Nanobody design against the addiction module toxin RelE

The target was RelE from Bacteroidota, the toxin of a bacterial toxin–antitoxin module.

Target sequence: MVIITKTTIEKYARRHTVAAEPLNTWYATAKAADWGHFPDVRNTFKSADYVGNNRIVFNIKGNDFRLIALVLFSTRTMFILWFGTHAEYDKINKLVGAKNIEYED

The site spanned strands (V2, I3, I4, R55, L70, L72, T77, F79), helical residues (S74, T75) and loops (T5, D34, N54, E102, Y103 and the last residue, D105).

The binder was a 119-residue nanobody, numbered sequentially along its chain, and it initially had no reliably modelled position on the target.

Starting sequence: EVQLVESGGGLVQPGGSLRLSCAASGRTSSILFMGWFRQAPGQEREFVALILKKRGYTDYSDSAKGRFTISRDNAKNTVYLQMNSLKPEDTGVYFCAAMEKKNLSELYWGQGTQVTVSS

Structure prediction before any mutation:
């Protein structure tokens, strides 16, 4: 998959040092993957959850962290939209909705 | 909206070079990234390269790495794809694509430019 961007993953790893290795592992696995539809994502990441509007939620370091990505299967392209703790995810999902998160520079 | 116009395609021999251009017009200030995709006959459209407009971050497909270079001229709202060491497998229609910051569900597409690498 084309991932926009690796620099975003590096930023999140610096903010949450305990998640750095799991984030880098997630990135390497997703970068090497070739997903044509959501079932392919679930074959790679068993706990991946489709939340609507092309957004997929991934578990990072078990249930400790959530990563939200927008995935365009037709172009094998994905956007890293958001990363945080499980508690932070519950807040933003309740306030905004995971399917409504936009890409931020 | 955003309009994209590709140019620079053509016929080249294996090992040759081409430089593609994509000029953007319309709401260009809202563009998050621009990039190149290609499509061979009977195949799906595949990623080649991208560049973010703000930070100039670039990424390439495995087949493009080391041979292709994406660059930008923000004053002209134009991106370039320098293609070196061209192979017959690089033959196809090359499409410019752009994405707006506020609408990540859609790509704007150019009409495409033909690249033919004949052995």
């Amino acid at each position: 998959m084309v991932i926009i961007t690796k620099t975003t993953i590096e930023k999140y790893a610096r903010r949450h040092t305990v998640a750095a290795e799991p984030l880098n592992t997630w990135y390497a696995t997703a970068k090497a993957a070739d997903w044509g539809h959501f079932p392919d994502v679930r074959n790679t990441f068993k706990s991946a959850d489709y939340v609507g509007n092309n957004r997929i939620v991934f578990n990072i370091k078990g249930n400790d962290f959530r990563l939200i990505a927008l995935v365009l299967f037709s172009t094998r392209t994905m956007f890293i939209l958001w990363f945080g703790t499980h508690a932070e995810y519950d807040k933003i999902n309740k306030l905004v909705g995971a399917k409504n998160i936009e890409y931020e520079d | 909206e955003v309009q994209l116009v590709e140019s620079g395609g053509g016929l080249v021999q294996p090992g040759g070079s081409l430089r593609l251009s994509c000029a953007a017009s319309g709401r260009t200030s809202s563009i998050l990234f621009m990039g190149w995709f290609r499509q061979a006959p009977g195949q799906e459209r595949e990623f080649v390269a991208l560049i973010l407009k703000k930070r100039g971050y670039t990424d390439y497909s495995d087949s493009a790495k080391g041979r292709f270079t994406i660059s930008r001229d923000n004053a002209k709202n134009t991106v370039y794809l320098q293609m070196n060491s061209l192979k017959p497998e690089d033959t196809g229609v090359y499409f410019c694509a752009a994405m707006e910051k506020k609408n990540l569900s859609e790509l704007y597409w150019g009409q495409g430019t033909q690249v033919t690498v004949s052995s």

Nothing was measured in the lab: all structures and effects on binding came from a model. Each candidate was built from, and compared with, the best design so far, called the reference. Mutations always refer to the binder.

Candidate 1. The S105A variant, altered in CDR3, was predicted to bind about as well as the starting design. Alanine removed serine's hydroxyl, but neither version could be placed reliably, so there were no contacts to compare. The reference stayed the same.

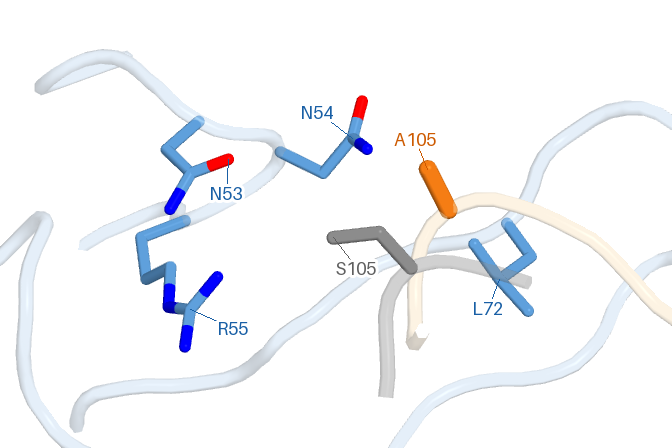
S105A near target N54, R55 and L72, with the old side chain gray, the new one orange and target residues blue. Only one of the repeated predictions is pictured each time, with dashes for its possible hydrogen bonds; the description keeps to bonds found in a majority of the models.

Candidate 2. For this binder, L32Y with F33Y in CDR1 was predicted to hinder binding. The pair put two hydroxyl-bearing rings where purely nonpolar side chains had been. The binding mode remained uncertain, so contacts could not explain the decline, and both mutations were dropped.

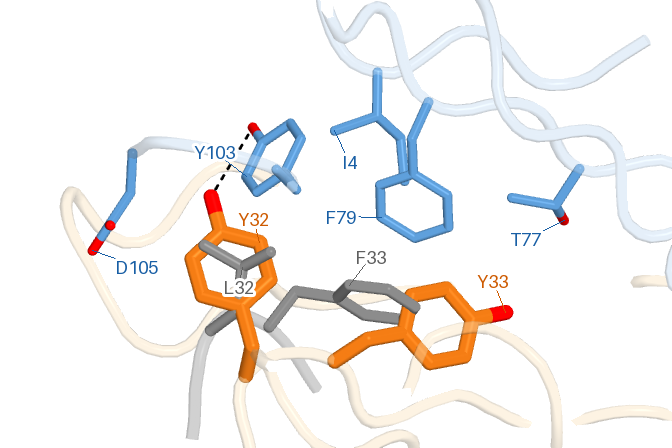
L32Y and F33Y with target I4, T77, F79, Y103 and D105.

Candidate 3. When L32F was introduced into CDR1, predicted binding improved. The model now settled on a placement, with F32 against target F79 and Y103. A flat, nonpolar ring plausibly suited these two aromatic neighbours better than branched leucine did. This candidate became the reference.

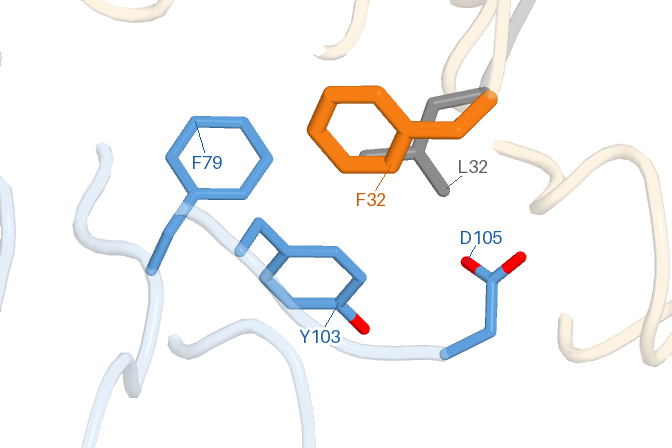
L32F with target F79, Y103 and D105.

Candidate 4. R55S in CDR2 likely favored complex formation, according to the model. The arginine had rested against target T7, whereas serine only grazed target D105. The contacts did not explain the improvement, although a small polar residue may have been easier to accommodate than a long, flexible one. R55S was carried forward.

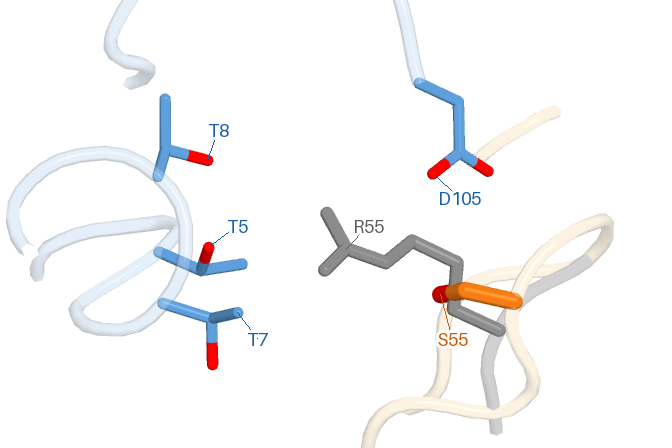
R55S with target T5, T7, T8 and D105.

Candidate 5. The short version for Y57H in CDR2: much worse predicted binding. Tyrosine had lain against target T5 and T7, and with histidine the binder lost its defined placement. The smaller, more polar ring probably covered these threonines less well. Y57 was retained.

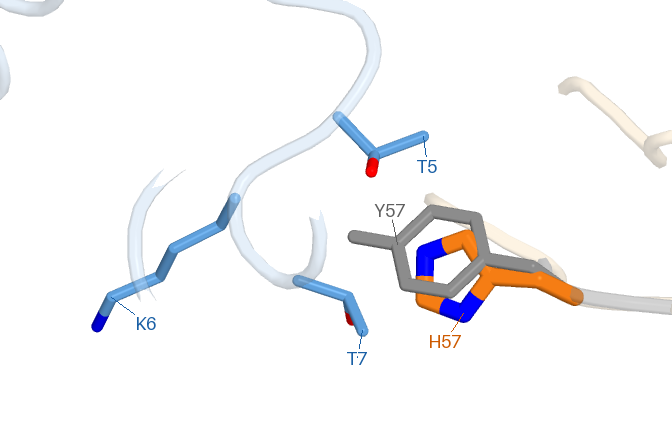
Y57H, laid onto the earlier design's pose, with target T5, K6 and T7.

Candidate 6. The computed call for Y57D in CDR2 with K101Y in CDR3 was a large loss. A short, charged side chain replaced the ring on target T5 and T7, while K101 had only brushed target E102 and Y103. No dependable complex emerged. The previous candidate made position 57 the likelier cause, but K101Y was not tested alone. Neither was kept.

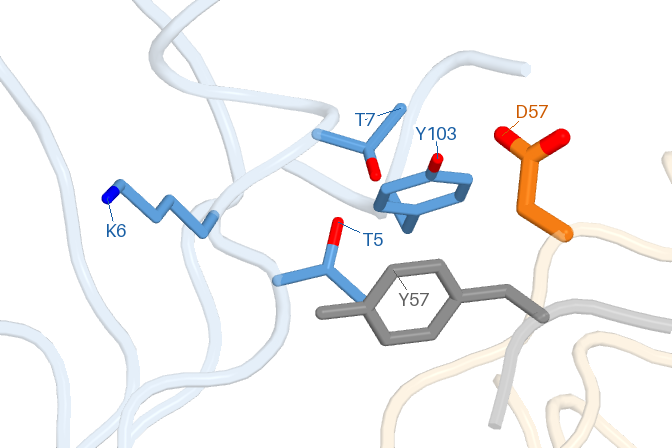
Y57D with target T5, K6, T7 and Y103.

Candidate 7. The variant carrying L52N and K54H in CDR2 was predicted to bind far worse. L52 had contacted target I4 and T5, and K54 had lain along target D105; afterwards the binder's position was unresolved. Asparagine brought polarity next to an isoleucine, and histidine largely gave up a positive charge beside an aspartate. Either could have mattered, and the reference stood.

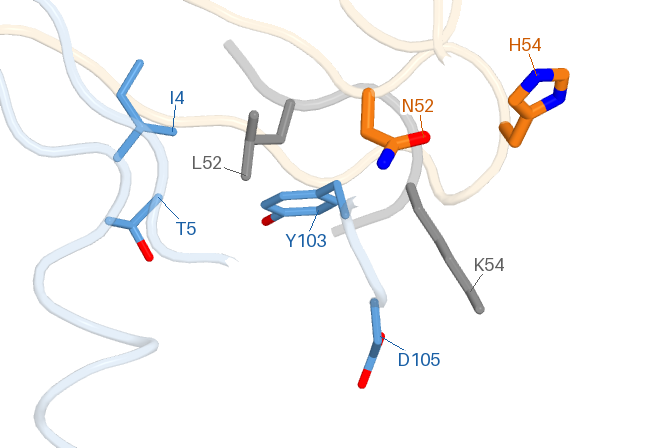
L52N and K54H with target I4, T5, Y103 and D105.

Candidate 8. For this binder, F32V in CDR1 with Y57K in CDR2 was expected to hinder binding. The pair removed one ring from target F79 and Y103 and another from target T5 and T7, and the model could no longer place the binder reliably. Neither valine nor lysine offered a comparable flat surface. Both were discarded.

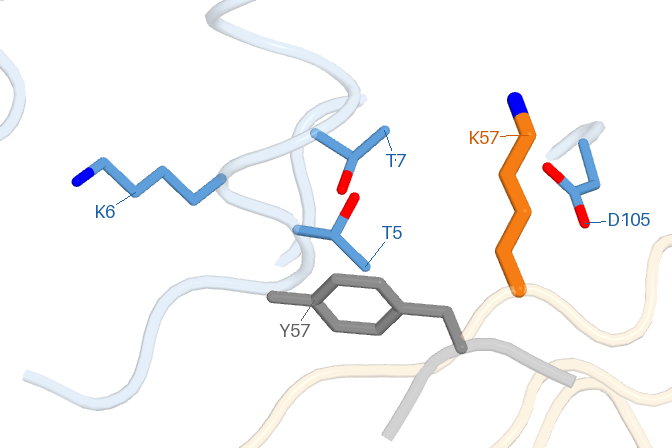
Y57K with target T5, K6, T7 and D105.

Candidate 9. When D59W in CDR2 and S105N in CDR3 were introduced, predicted binding weakened sharply. Binder D59 had been at the edge of contact with target K31, and binder S105 had made a backbone hydrogen bond to target N54. The variant had no settled placement. Replacing an acid with a bulky ring near a lysine may have been costly, but the two effects were not separated. The reference was unchanged.

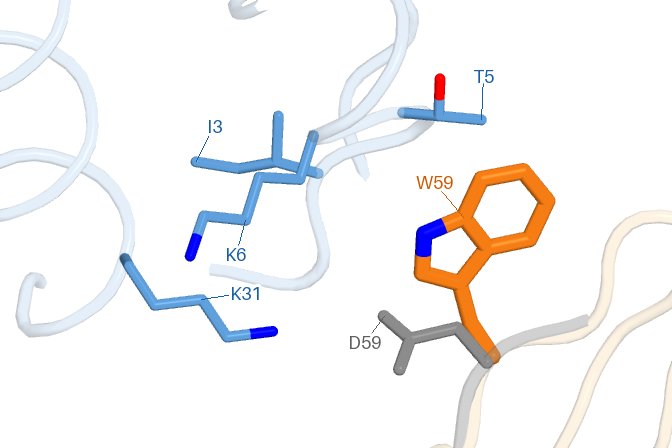
D59W, laid onto the earlier design's pose, with target I3, T5, K6 and K31.

Candidate 10. F33L in CDR1 with S55R in CDR2 likely disfavored complex formation in the model. F33 had spanned target I4 and F79, while leucine reached only F79. The restored arginine, like serine, merely skimmed target D105, and binder L104 lost contact with target E102. Both the reduced nonpolar coverage and the reversal of candidate 4 may have contributed. Neither was adopted.

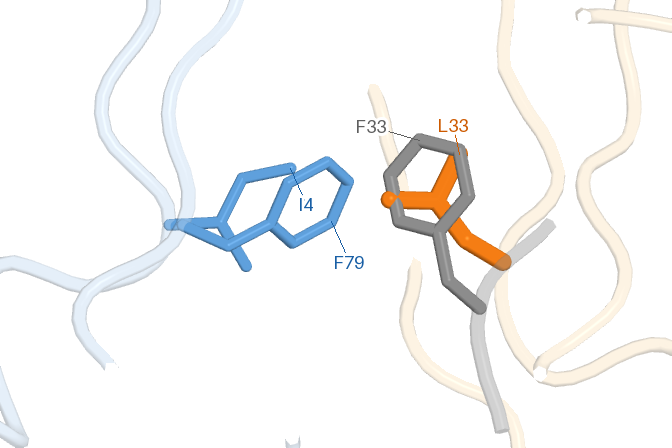
F33L with target I4 and F79.

Candidate 11. The short version for L104Y with L107F in CDR3: much better predicted binding. L104 had contacted target R55, L70, E102 and Y103. Tyrosine kept the last three and added a backbone hydrogen bond to target N54 and a hydrogen bond to the backbone of target Y103. Position 107 extended its reach from target L72 alone to T75, T77 and F79 as well.

Elsewhere, binder L52 met target D105 and binder S55 hydrogen-bonded to it, while binder M99 left target L70. Broader packing and new polar bonds plausibly both helped, though this pair did not show each mutation's share. It became the reference.

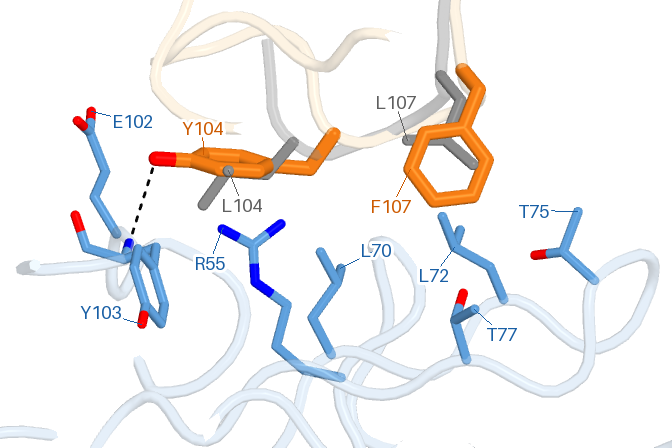
L104Y and L107F with target R55, L70, L72, T75, T77, E102 and Y103.

Candidate 12. The computed call for M99V with F107A in CDR3 was a gain. Both side chains shrank. V99 kept methionine's contact with target L72 but not F79, and A107 gave up the ring's broad packing, only brushing target S74 and T75.

Binder F33 meanwhile picked up target L72, T75 and T77, all previously touched by F107. Binder F33 and L52 left target I4, and binder F37 left target T77. The smaller residues may have let the interface settle differently, with F33 taking over the vacated surface. Both mutations were carried forward.

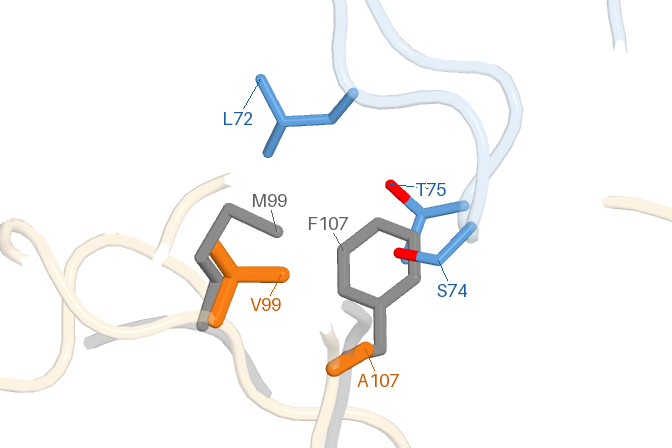
M99V and F107A, with the old binder laid onto the new pose, beside target L72, S74 and T75.

Candidate 13. The L52F variant, altered in CDR2, was predicted to bind far worse. Phenylalanine kept leucine's contacts with target F79, Y103 and D105 and added I4, but binder F33 lost target T77. The larger ring may have disturbed the neighbouring fit, although these modest changes did not account for so large a drop. L52 stayed.

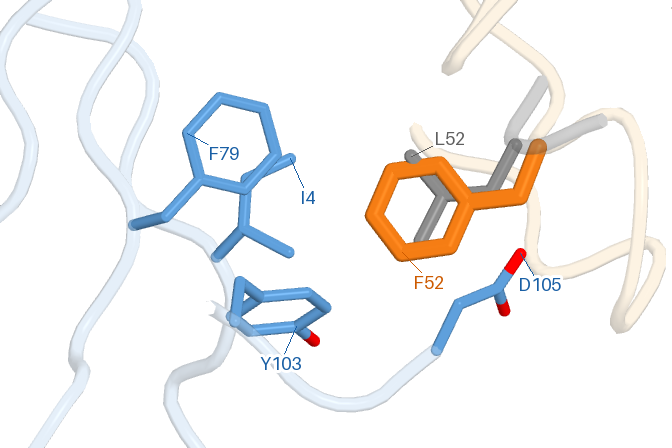
L52F with target I4, F79, Y103 and D105.

Candidate 14. For this binder, Y104F in CDR3 was predicted to hinder binding. Both rings lay against target N54, L70 and L72, but only tyrosine hydrogen-bonded to target E102. Since the mutation removed just the hydroxyl, that bond was the likely reason for the difference. Y104 was retained.

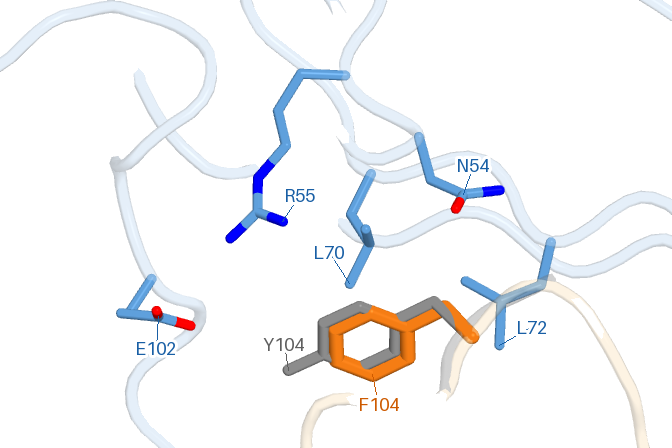
Y104F with target N54, R55, L70, L72 and E102.

Candidate 15. When K54R in CDR2 and S105Q in CDR3 were introduced, predicted binding weakened. Arginine preserved lysine's charge, its packing on target D105 and its backbone hydrogen bond to that residue. Glutamine, like serine, made only marginal contact with target N54 and S74. The contacts offered no explanation, and the pair was dropped.

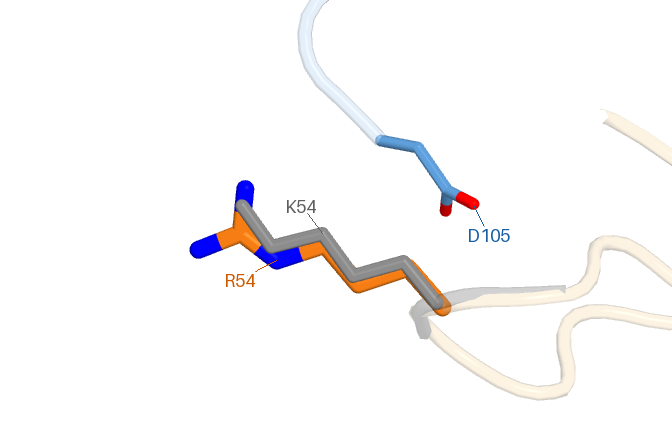
K54R with target D105.

Candidate 16. L52G with Y57F in CDR2 strongly disfavored complex formation in the model. Glycine lost leucine's packing on target F79 and Y103 and hardly reached D105. F57 kept target T5 but lost I4, and binder F33 came away from target L72. Deleting leucine's side chain probably left a gap and loosened the loop, though the missing tyrosine hydroxyl could also have mattered. The reference stood.

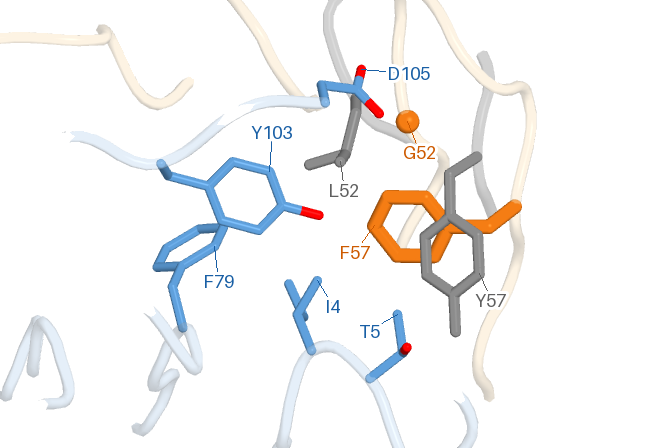
L52G and Y57F with target I4, T5, F79, Y103 and D105.

Candidate 17. The short version for L50W with Y57G in CDR2: worse predicted binding. W50 kept leucine's contact with target I4 and added T5, while G57 made no lasting contact where tyrosine had covered both. Binder F33 left target L72, T75 and T77 and, along with binder L52, met I4. Binder Y104 gained a backbone hydrogen bond to target N54. Tryptophan may have partly replaced the missing ring while shifting the interface. Neither mutation was kept.

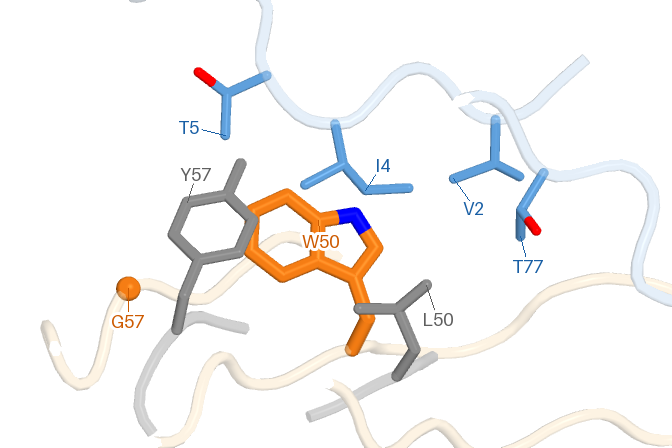
L50W and Y57G with target V2, I4, T5 and T77.

Candidate 18. The computed call for F32L in CDR1 with Y57H in CDR2 was a large loss. L32 retained target F79 but lost Y103, and H57 retained target T5 but lost I4. Each smaller residue thus touched only one of two former partners, consistent with the single mutations in candidates 3 and 5. Both were discarded.

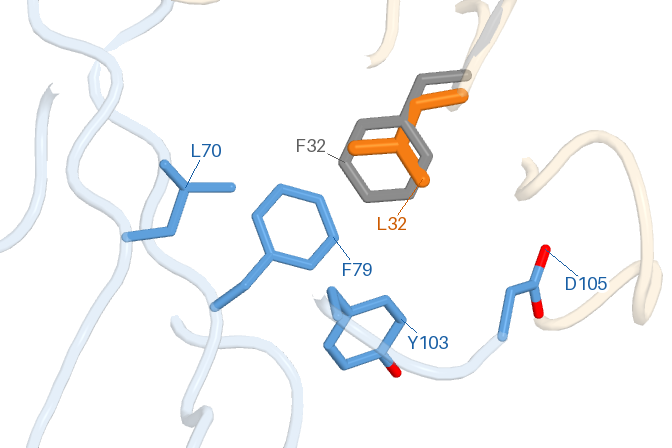
F32L with target L70, F79, Y103 and D105.

Candidate 19. The F32I variant, altered in CDR1, was predicted to bind far worse. Isoleucine touched target F79 but missed Y103. Binder F33 lost target L72 and T77, and binder L52 traded target F79 for I4. A new salt bridge between binder D59 and target K31 did not make up for this. Nonpolar character alone seemed insufficient at position 32, where the ring probably also helped seat its neighbours. F32 stayed.

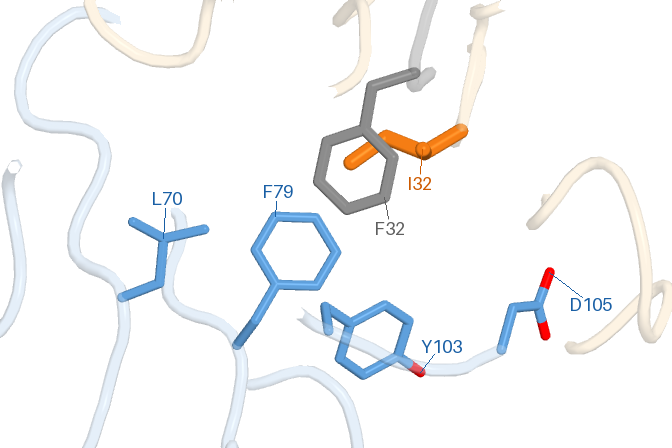
F32I with target L70, F79, Y103 and D105.

The best design was candidate 12, which differed from the start by L32F, R55S, M99V, L104Y and L107A. It had a confidently modelled interface and was predicted to bind far better than the starting design.

Final sequence: EVQLVESGGGLVQPGGSLRLSCAASGRTSSIFFMGWFRQAPGQEREFVALILKKSGYTDYSDSAKGRFTISRDNAKNTVYLQMNSLKPEDTGVYFCAAVEKKNYSEAYWGQGTQVTVSS

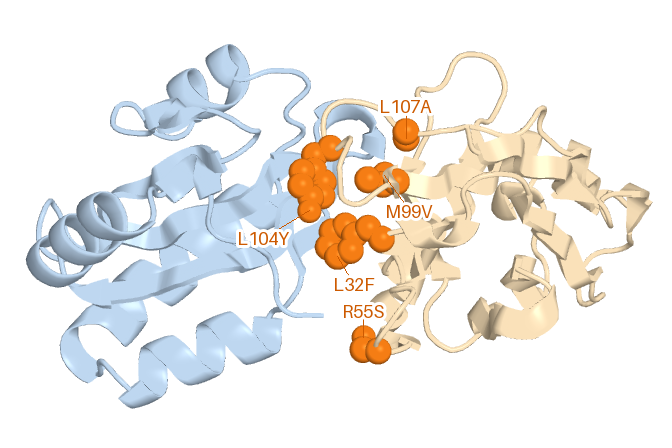
The whole final complex, with the target pale blue, the binder pale orange and side chains that differ from the start as orange spheres.

The predictions favored nonpolar coverage of the target's strands by side chains of particular shapes. Binder position 32 did best as phenylalanine, spanning target F79 and Y103. Binder F33 covered target L72, T75, T77 and F79, alongside the compact V99 and A107, which were tested only together. Position 52 favored leucine against target F79, Y103 and D105. Position 57 favored tyrosine on target I4 and T5, with binder L50 also on I4. Framework residues F37 and W109 met target T75, and F47 met target V2, but none was varied.

At the target's acidic tail, the predictions favored hydrogen bonding. Binder position 104 preferred tyrosine, which packed on target N54, L70 and L72 while bonding to E102. Position 55 preferred serine to arginine and, with the backbone of binder K54, bonded to target D105. Binder E44 remained near the like-charged target D34, a possible repulsion that went untested.

The predictions argued against aliphatic replacements at binder position 32, phenylalanine at 52 or 104, and histidine at 57. Every other replacement at 52 and 57 also fared worse, though only in pairs. They also gave no reason to pursue extra contacts for their own sake, since a larger ring and a new salt bridge each appeared in a candidate with much weaker predicted binding.